Mutating a minibinder against a Thorarchaeota CYTH domain protein

The target is a CYTH domain-containing protein from a Thorarchaeota archaeon.

Target sequence: MAKEIERKFLIKNDTWRKSALLKKVNIKQAYISKNVLHQVRVRVMDSEATLTIKGPRTGPKGLTRDEFEYTIPIKDGVELTKMSVSPVISKTRYYVRDAIQQVWEVDVYKGINRGLVVAEIELADEKQGVKKPAWIGKEVTHDKRYTNTYIAEHKVPKR

Starting binder sequence: MSLKNVKLTEKEFEILAEAIKELLQKKLKDKGVNVDVDEMKVFVSKYEGGDYDPDIESDNEEIYDKAEKILENLSMEEVKELFEYAKRKRQ

A model of the two together, with the target as the first chain:
């Protein structure tokens, strides 16, 4: 079990691609069950699969979620994606390092939201400040349209 | 001079991306797919380990899928020519 603390942003422009690339992962992501209290998610990442259960957002700024994540056999991951209650998300996640050594997870979506790019940054503490590179746009941390569960089923503003 | 040890300036990255785009447009045209100037963008990222990662963006899924396959199948000779072009074109 771990706590996930993150902030989420849209991208102002494509200069994030000039940042140092640490890692690039192709992701197929399916929700087996989802409601306001819990999400059950499977993720196939190249040759690895995980099963994740996430609780509701908590904490002073609503940034924290309980997360239980388990590595599962890749064959089970692939089969579990077929049980998705919504369309499967396809995206590429880039791990990039900015000039002050912050690591960003930049997700480039495919499918119905092709053109959408969302940057996330993990925080050690909800009070941790974030220095925003010039390519970071509007913060969407609390905008439900930019949750993966919503993105799976709806076109969202890509701006 | 080794490809792993090639350091490209920001301008040379842009030249490389454009050269890749032009090569992909030519190969797509040879397959009967015409790509308008703004239908496809090519970007190049650099891994911290020194390798380069080209990426394609297009709102047209057919163009994207076909261009990705072409990119994955470029020969080492073609890759070397693209890098050499980018370095020399800056001068």
């Amino acid at each position: 079990m771990a706590k996930e603390i993150e902030r989420k942003f849209l991208i102002k422009n494509d200069t994030w691609r000039k940042s140092a690339l640490l890692k690039k992962v192709n992701i197929k992501q399916a929700y087996i069950s989802k409601n306001v209290l819990h999400q059950v998610r499977v993720r196939v990442m190249d040759s690895e699969a995980t099963l994740t259960i996430k609780g509701p957002r908590t904490g002073p700024k609503g940034l924290t979620r309980d997360e239980f994540e388990y590595t599962i056999p890749i064959k089970d991951g692939v089969e579990l994606t077929k049980m998705s209650v919504s369309p499967v998300i396809s995206k590429t996640r880039y791990y990039v390092r900015d000039a002050i050594q912050q690591v960003w997870e930049v997700d480039v979506y495919k499918g119905i939201n092709r053109g959408l790019v969302v940057a996330e940054i993990e925080l050690a503490d909800e009070k941790q400040g974030v220095k925003k590179p010039a390519w970071i746009g509007k913060e969407v941390t609390h905008d439900k349209r930019y949750t993966n569960t919503y993105i799976a089923e709806h076109k969202v503003p890509k701006r | 001079m080794s490809l792993k040890n090639v350091k490209l300036t920001e301008k040379e990255f842009e030249i490389l991306a454009e050269a890749i785009k032009e090569l992909l447009q030519k190969k797509l045209k040879d397959k009967g797919v015409n790509v308008d100037v703004d239908e496809m963008k090519v970007f190049v990222s650099k891994y911290e380990g020194g390798d380069y990662d080209p990426d394609i963006e297009s709102d047209n899924e057919e163009i994207y899928d076909k261009a990705e396959k072409i990119l994955e199948n470029l020969s080492m000779e073609e890759v070397k020519e693209l890098f050499e072009y980018a370095k020399r074109k800056r001068q």

All structures here are models, so read every effect on binding as computed rather than measured.

1. Q: Each step mutates the parent, the best binder so far. Binder E10, in the first helix, forms a salt bridge with target K18, and binder E57, in the second strand, forms one with target R17. What do E10R and E57R do together?
A: Predicted affinity is far lower, and the parent stays. The model cannot place the binder reliably, probably because both arginines would face positive charges.

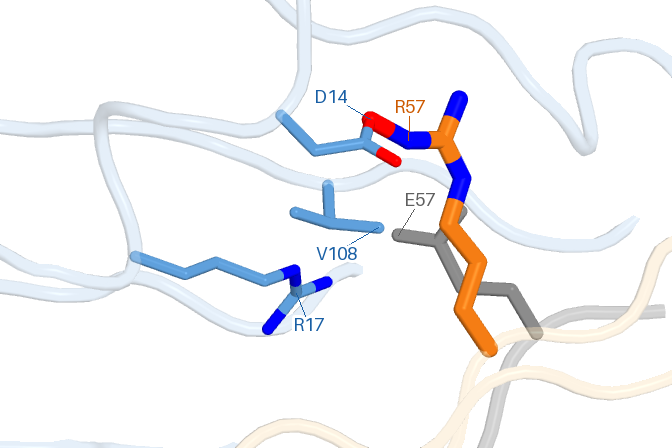
E57R with target D14, R17 and V108; in close-ups the old side chain is gray, the new one orange and the target's residues blue. The close-ups each come from a single predicted structure, whose polar contacts are dashed; the discussion ignores those that don't recur across predictions.

2. Q: Binder Y47, in the first strand, rests on target L21 and L22. Loop residue E48 touches target A20, L22 and R97, salt-bridging R97 and sharing a backbone hydrogen bond with L21. How do Y47W and E48Y fare?
A: The calculation strongly disfavors them, so neither is kept. No dependable binding mode emerges. Lost charge or added bulk could be responsible.

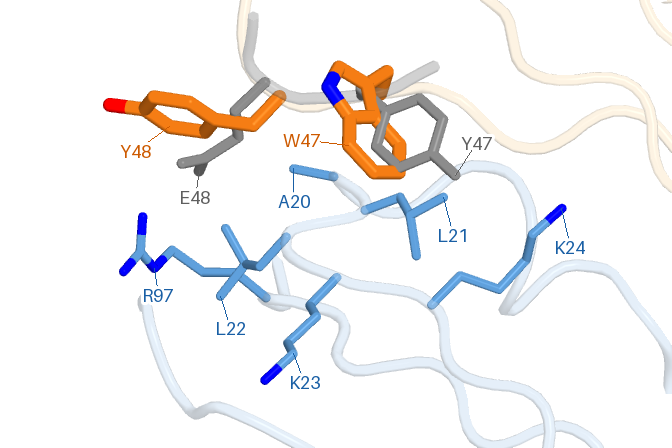
E48Y and Y47W with target A20, L21, L22, K23, K24 and R97.

3. Q: Binder S45, also in the first strand, hydrogen-bonds to the backbone of target R17 and touches L21, while Y47 covers the target leucines. What follows from S45G with Y47D?
A: This is expected to be a much weaker binder and is dropped. Its placement is uncertain. Glycine may loosen the strand, and aspartate is a poor partner for leucine.

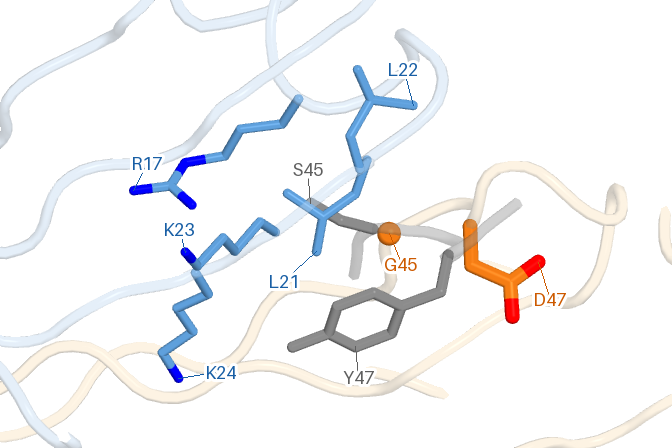
Y47D and S45G with target R17, L21, L22, K23 and K24.

4. Q: Binder Y64, in the second helix, only grazes target K110 and R114. What is the effect of Y64W?
A: Predicted affinity is higher, and this becomes the parent. W64 lies against target V108, K110 and R114, its larger ring probably covering more of their nonpolar surface. Elsewhere, binder K41 gains a salt bridge with target D14, binder E68 gains one with target K110, and binder E61 meets target R114.

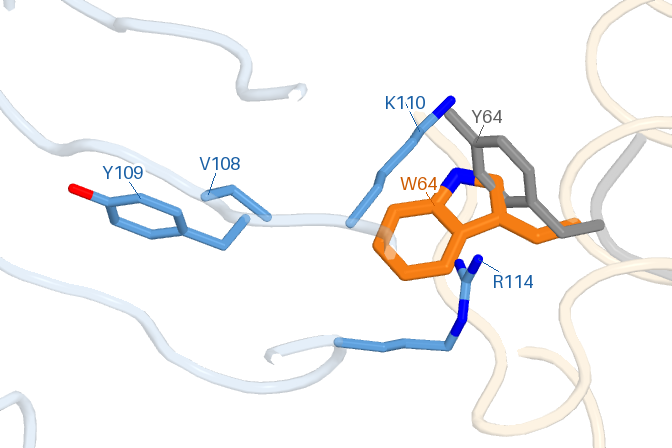
Y64W with target V108, Y109, K110 and R114.

5. Q: Binder F43, in the first strand, lies against target D14 and R17, and S45 bonds to the R17 backbone. How do F43L and S45N compare with the parent?
A: They are far inferior by the score and are discarded. The model settles on no trustworthy arrangement. Losing the flat ring against arginine may matter, but the two effects cannot be separated.

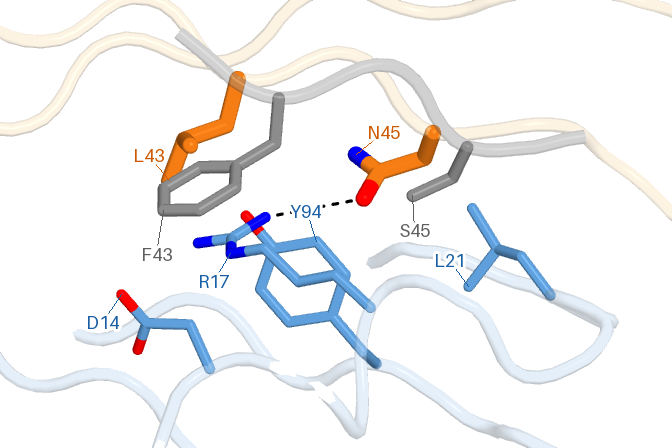
S45N and F43L with target D14, R17, L21 and Y94.

6. Q: Binder E57 pairs with target R17 but also sits near the like charge of target D14. What does E57Y do?
A: The predicted effect is neutral, so E57 stays. Tyrosine touches target G115 instead. That contact and relief from repulsion may offset the lost salt bridge.

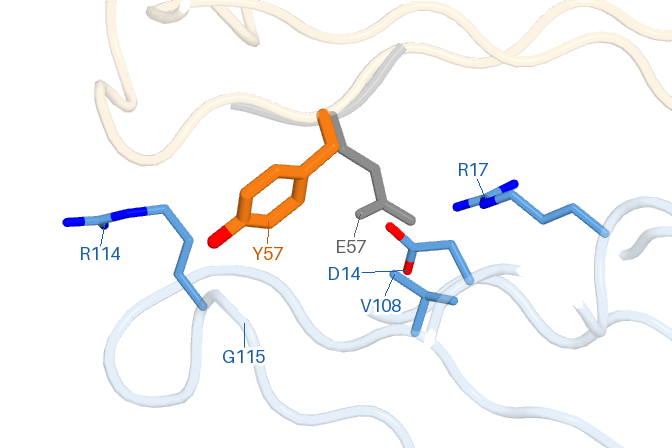
E57Y with target D14, R17, V108, R114 and G115.

7. Q: Binder F43 leans on target D14 and R17, and binder E68, in the second helix, pairs with target K110. What comes of F43Q with E68D?
A: A much weaker binder is expected, and the parent stands. No reliable complex is modeled. Glutamine lacks the ring and aspartate has less reach, either of which could contribute.

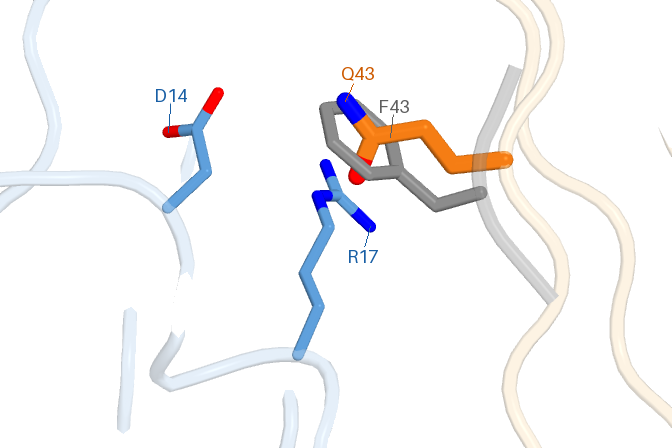
F43Q with target D14 and R17.

8. Q: Binder S45 offers a hydrogen bond to the backbone of target R17 and a contact with L21. How does S45M fare?
A: The calculation favors it, and it joins W64 in the parent. Methionine gives up the hydrogen bond but nestles against target W16, R17, L21 and Y94. Filling this largely nonpolar recess appears to be worth more.

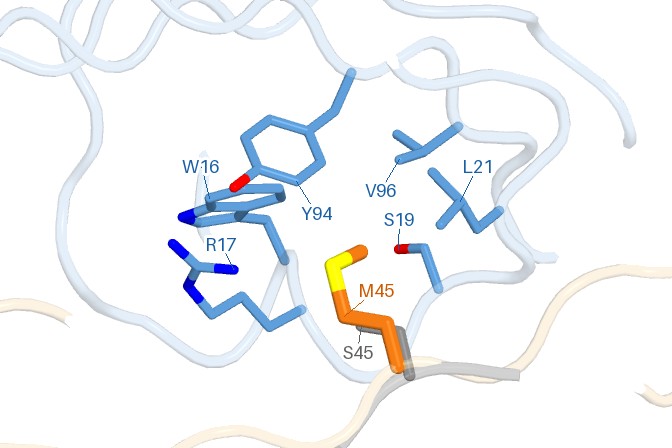
S45M with target W16, R17, S19, L21, Y94 and V96.

9. Q: Binder P54, in the second strand, just brushes target K24. What happens with P54L?
A: Predicted affinity is about the same, and proline stays. Leucine makes equally little contact, suggesting that this side chain adds little to the interface.

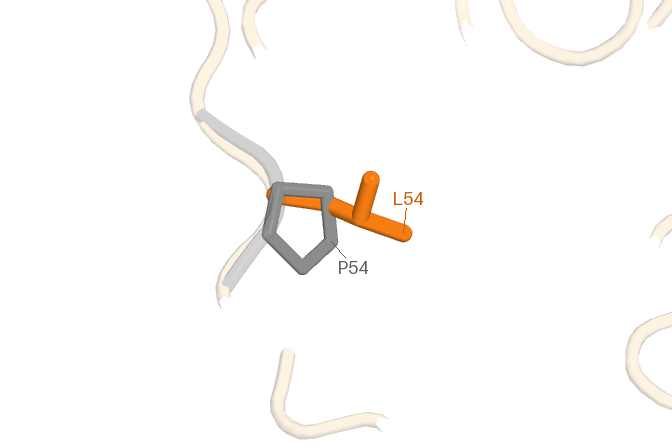
P54L, with no target residue near enough to draw.

10. Q: Binder S58, in a loop, hardly reaches target R114, while E68 forms a salt bridge with target K110. What do S58H and E68M do?
A: The predicted effect is negative, so both are dropped. H58 makes a hydrogen bond to target R114 involving the backbone, but M68 has no lasting contact. Binder D55 loses its salt bridge with target K24 and its packing on Y94, and binder W64 leaves target V108. The missing charge at 68 is a plausible cause, though it is not isolated.

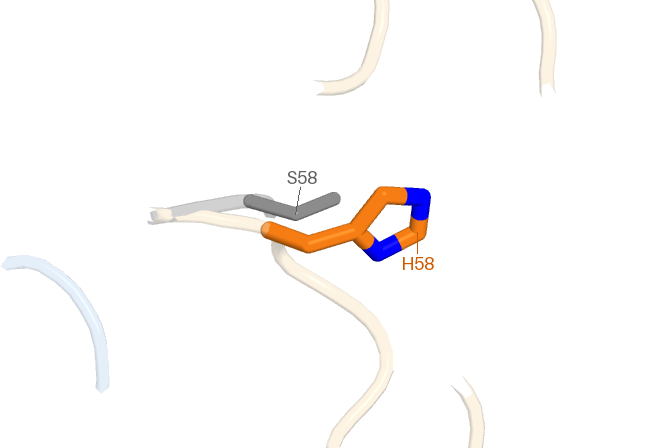
S58H, with no target residue within drawing range.

11. Q: Binder F43 contacts target D14 and R17, and E48 spans target A20, L21, L22 and R97. How do F43I and E48D perform?
A: Predicted affinity is much lower, and the parent is unchanged. I43 touches only R17. D48 keeps its backbone bond, salt bridge and L22 contact but no longer lies against A20 or R97. Binder E61 and W64 also lose packing on target R114 and V108, respectively, so the smaller side chains may shift the whole fit.

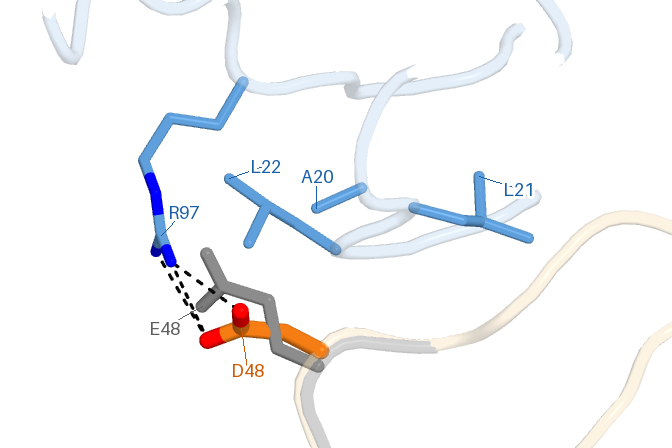
E48D with target A20, L21, L22 and R97.

12. Q: Binder K41, in the first strand, forms a salt bridge with target D14. What is the effect of K41R?
A: The two are about level by the score, and lysine remains. Arginine makes the same bridge, so either positive side chain seems to serve.

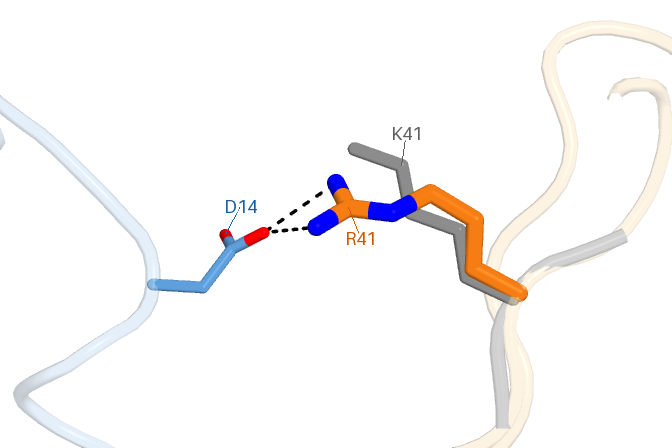
K41R with target D14.

13. Q: Binder Y47 covers target L21 and L22. What does Y47D do on its own?
A: It is expected to be a weaker binder and is set aside. D47 touches L21 but not L22, and binder E48 stops packing against target R97. A short, charged side chain probably cannot cover this hydrophobic patch.

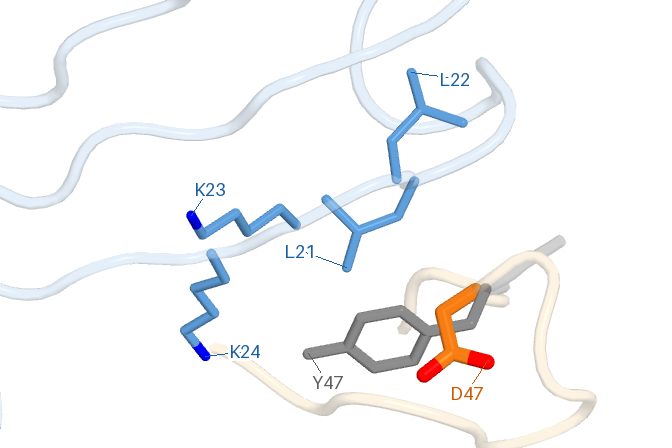
Y47D with target L21, L22, K23 and K24.

14. Q: Binder M45 touches target W16, R17, L21 and Y94. How does M45I compare?
A: The predicted effect is strongly negative, so methionine stays. Isoleucine keeps the other contacts but misses W16. Binder E57 gains packing on target R17, while binder D53 and E61 lose theirs on target K24 and R114, respectively. The recess apparently needs a long, flexible side chain, and hydrophobicity alone is not enough.

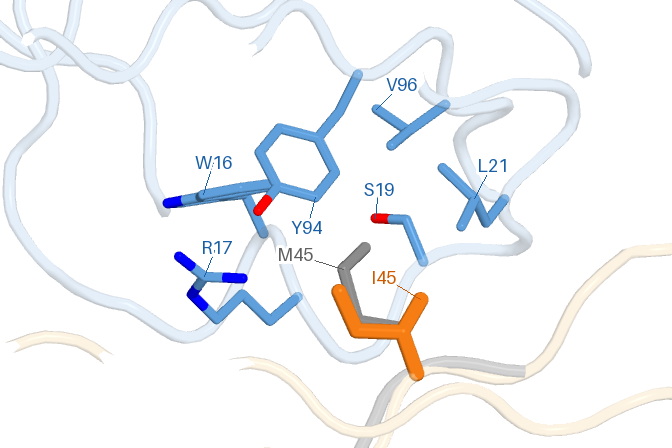
M45I with target W16, R17, S19, L21, Y94 and V96.

15. Q: Binder A67, in the second helix, and R90, in the third, make no lasting contact with the target. What follows from A67G with R90A?
A: This design is superior by the score, and both mutations enter the parent. Neither new residue holds a target contact, so the contacts do not explain the gain, and neither mutation can be credited alone.

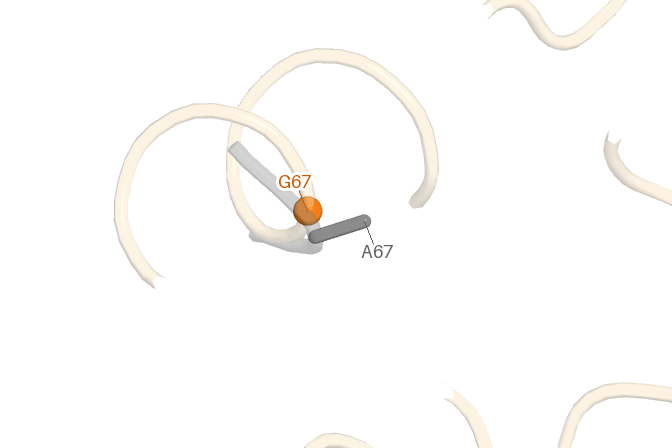
A67G, with no target residue close enough to show.

16. Q: In the binder's loops, G49 has no regular target partner and D59 skims target R114. What do G49D and D59E do?
A: Predicted affinity hardly moves, and the parent is retained. D49 finds no partner either. E59 makes a hydrogen bond to R114 involving the backbone, with no evident net benefit.

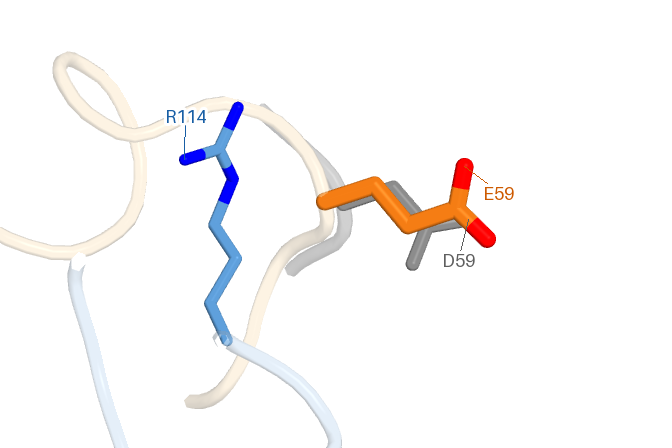
D59E with target R114.

17. Q: Binder M45 sits among target W16, R17, L21 and Y94, and W64 lies on target V108, K110 and R114. What happens with M45S and W64Y?
A: The calculation heavily disfavors the pair, which is not kept. S45 touches only L21, and Y64 misses V108. Binder D65 loses a salt bridge with target K110, although binder E57 gains packing on target R17. Reduced nonpolar contact is the likely reason, in line with steps 4 and 8.

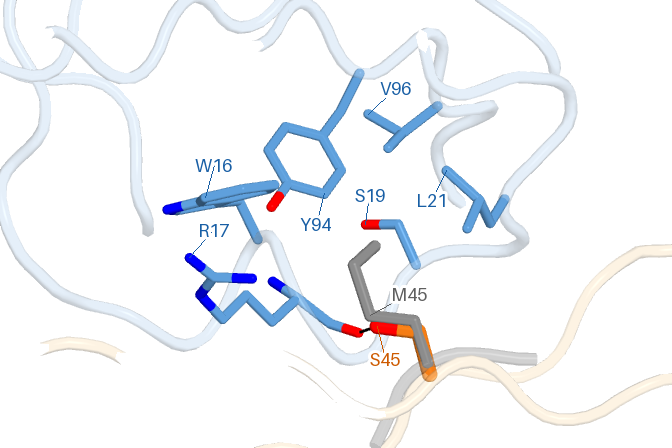
M45S with target W16, R17, S19, L21, Y94 and V96.

The best design comes from step 15 and carries S45M, Y64W, A67G and R90A. It is far superior to the start by the score, and its interface is modeled with confidence.

Final binder sequence: MSLKNVKLTEKEFEILAEAIKELLQKKLKDKGVNVDVDEMKVFVMKYEGGDYDPDIESDNEEIWDKGEKILENLSMEEVKELFEYAKRKAQ

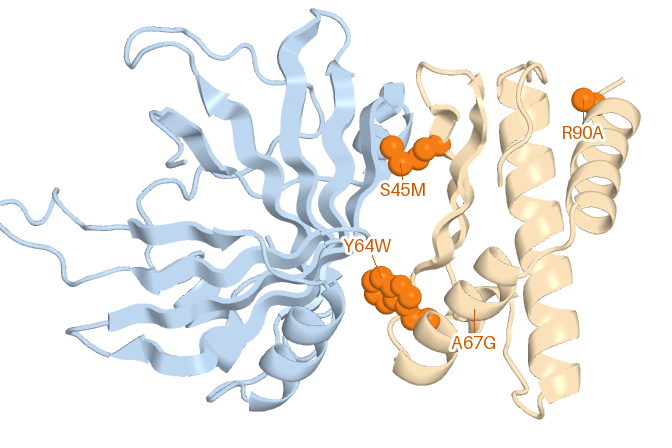
The whole final complex, with the target pale blue, the binder pale orange and side chains that differ from the start as orange spheres.

The predictions favor a binder whose first strand and adjoining loop form backbone hydrogen bonds with target L21, through K46 and E48. The clearest side-chain preferences are methionine at binder position 45, reaching target W16, tryptophan at 64, reaching target V108, and tyrosine over aspartate at 47, covering target L21 and L22. Phenylalanine at 43, against target D14 and R17, also looks worth keeping, although it is only changed alongside other mutations.

Around this packing, the models favor complementary charges. Lysine or arginine at binder position 41 meets target D14. Among the binder's acidic residues, E48 pairs with target R97, D53 with K24, D55 with R17 and K24, E61 with R114, and D65 and E68 with K110, though none of these is tested alone. Binder position 57 accepts glutamate or tyrosine, and 54 accepts proline or leucine.

The calculations argue against short or branched side chains at binder position 45 and aspartate at 47. With less certainty about the individual mutations, they also disfavor removing the ring at 43, shortening or neutralizing the glutamates at 48 and 68, and turning arginines toward target R17 and K18.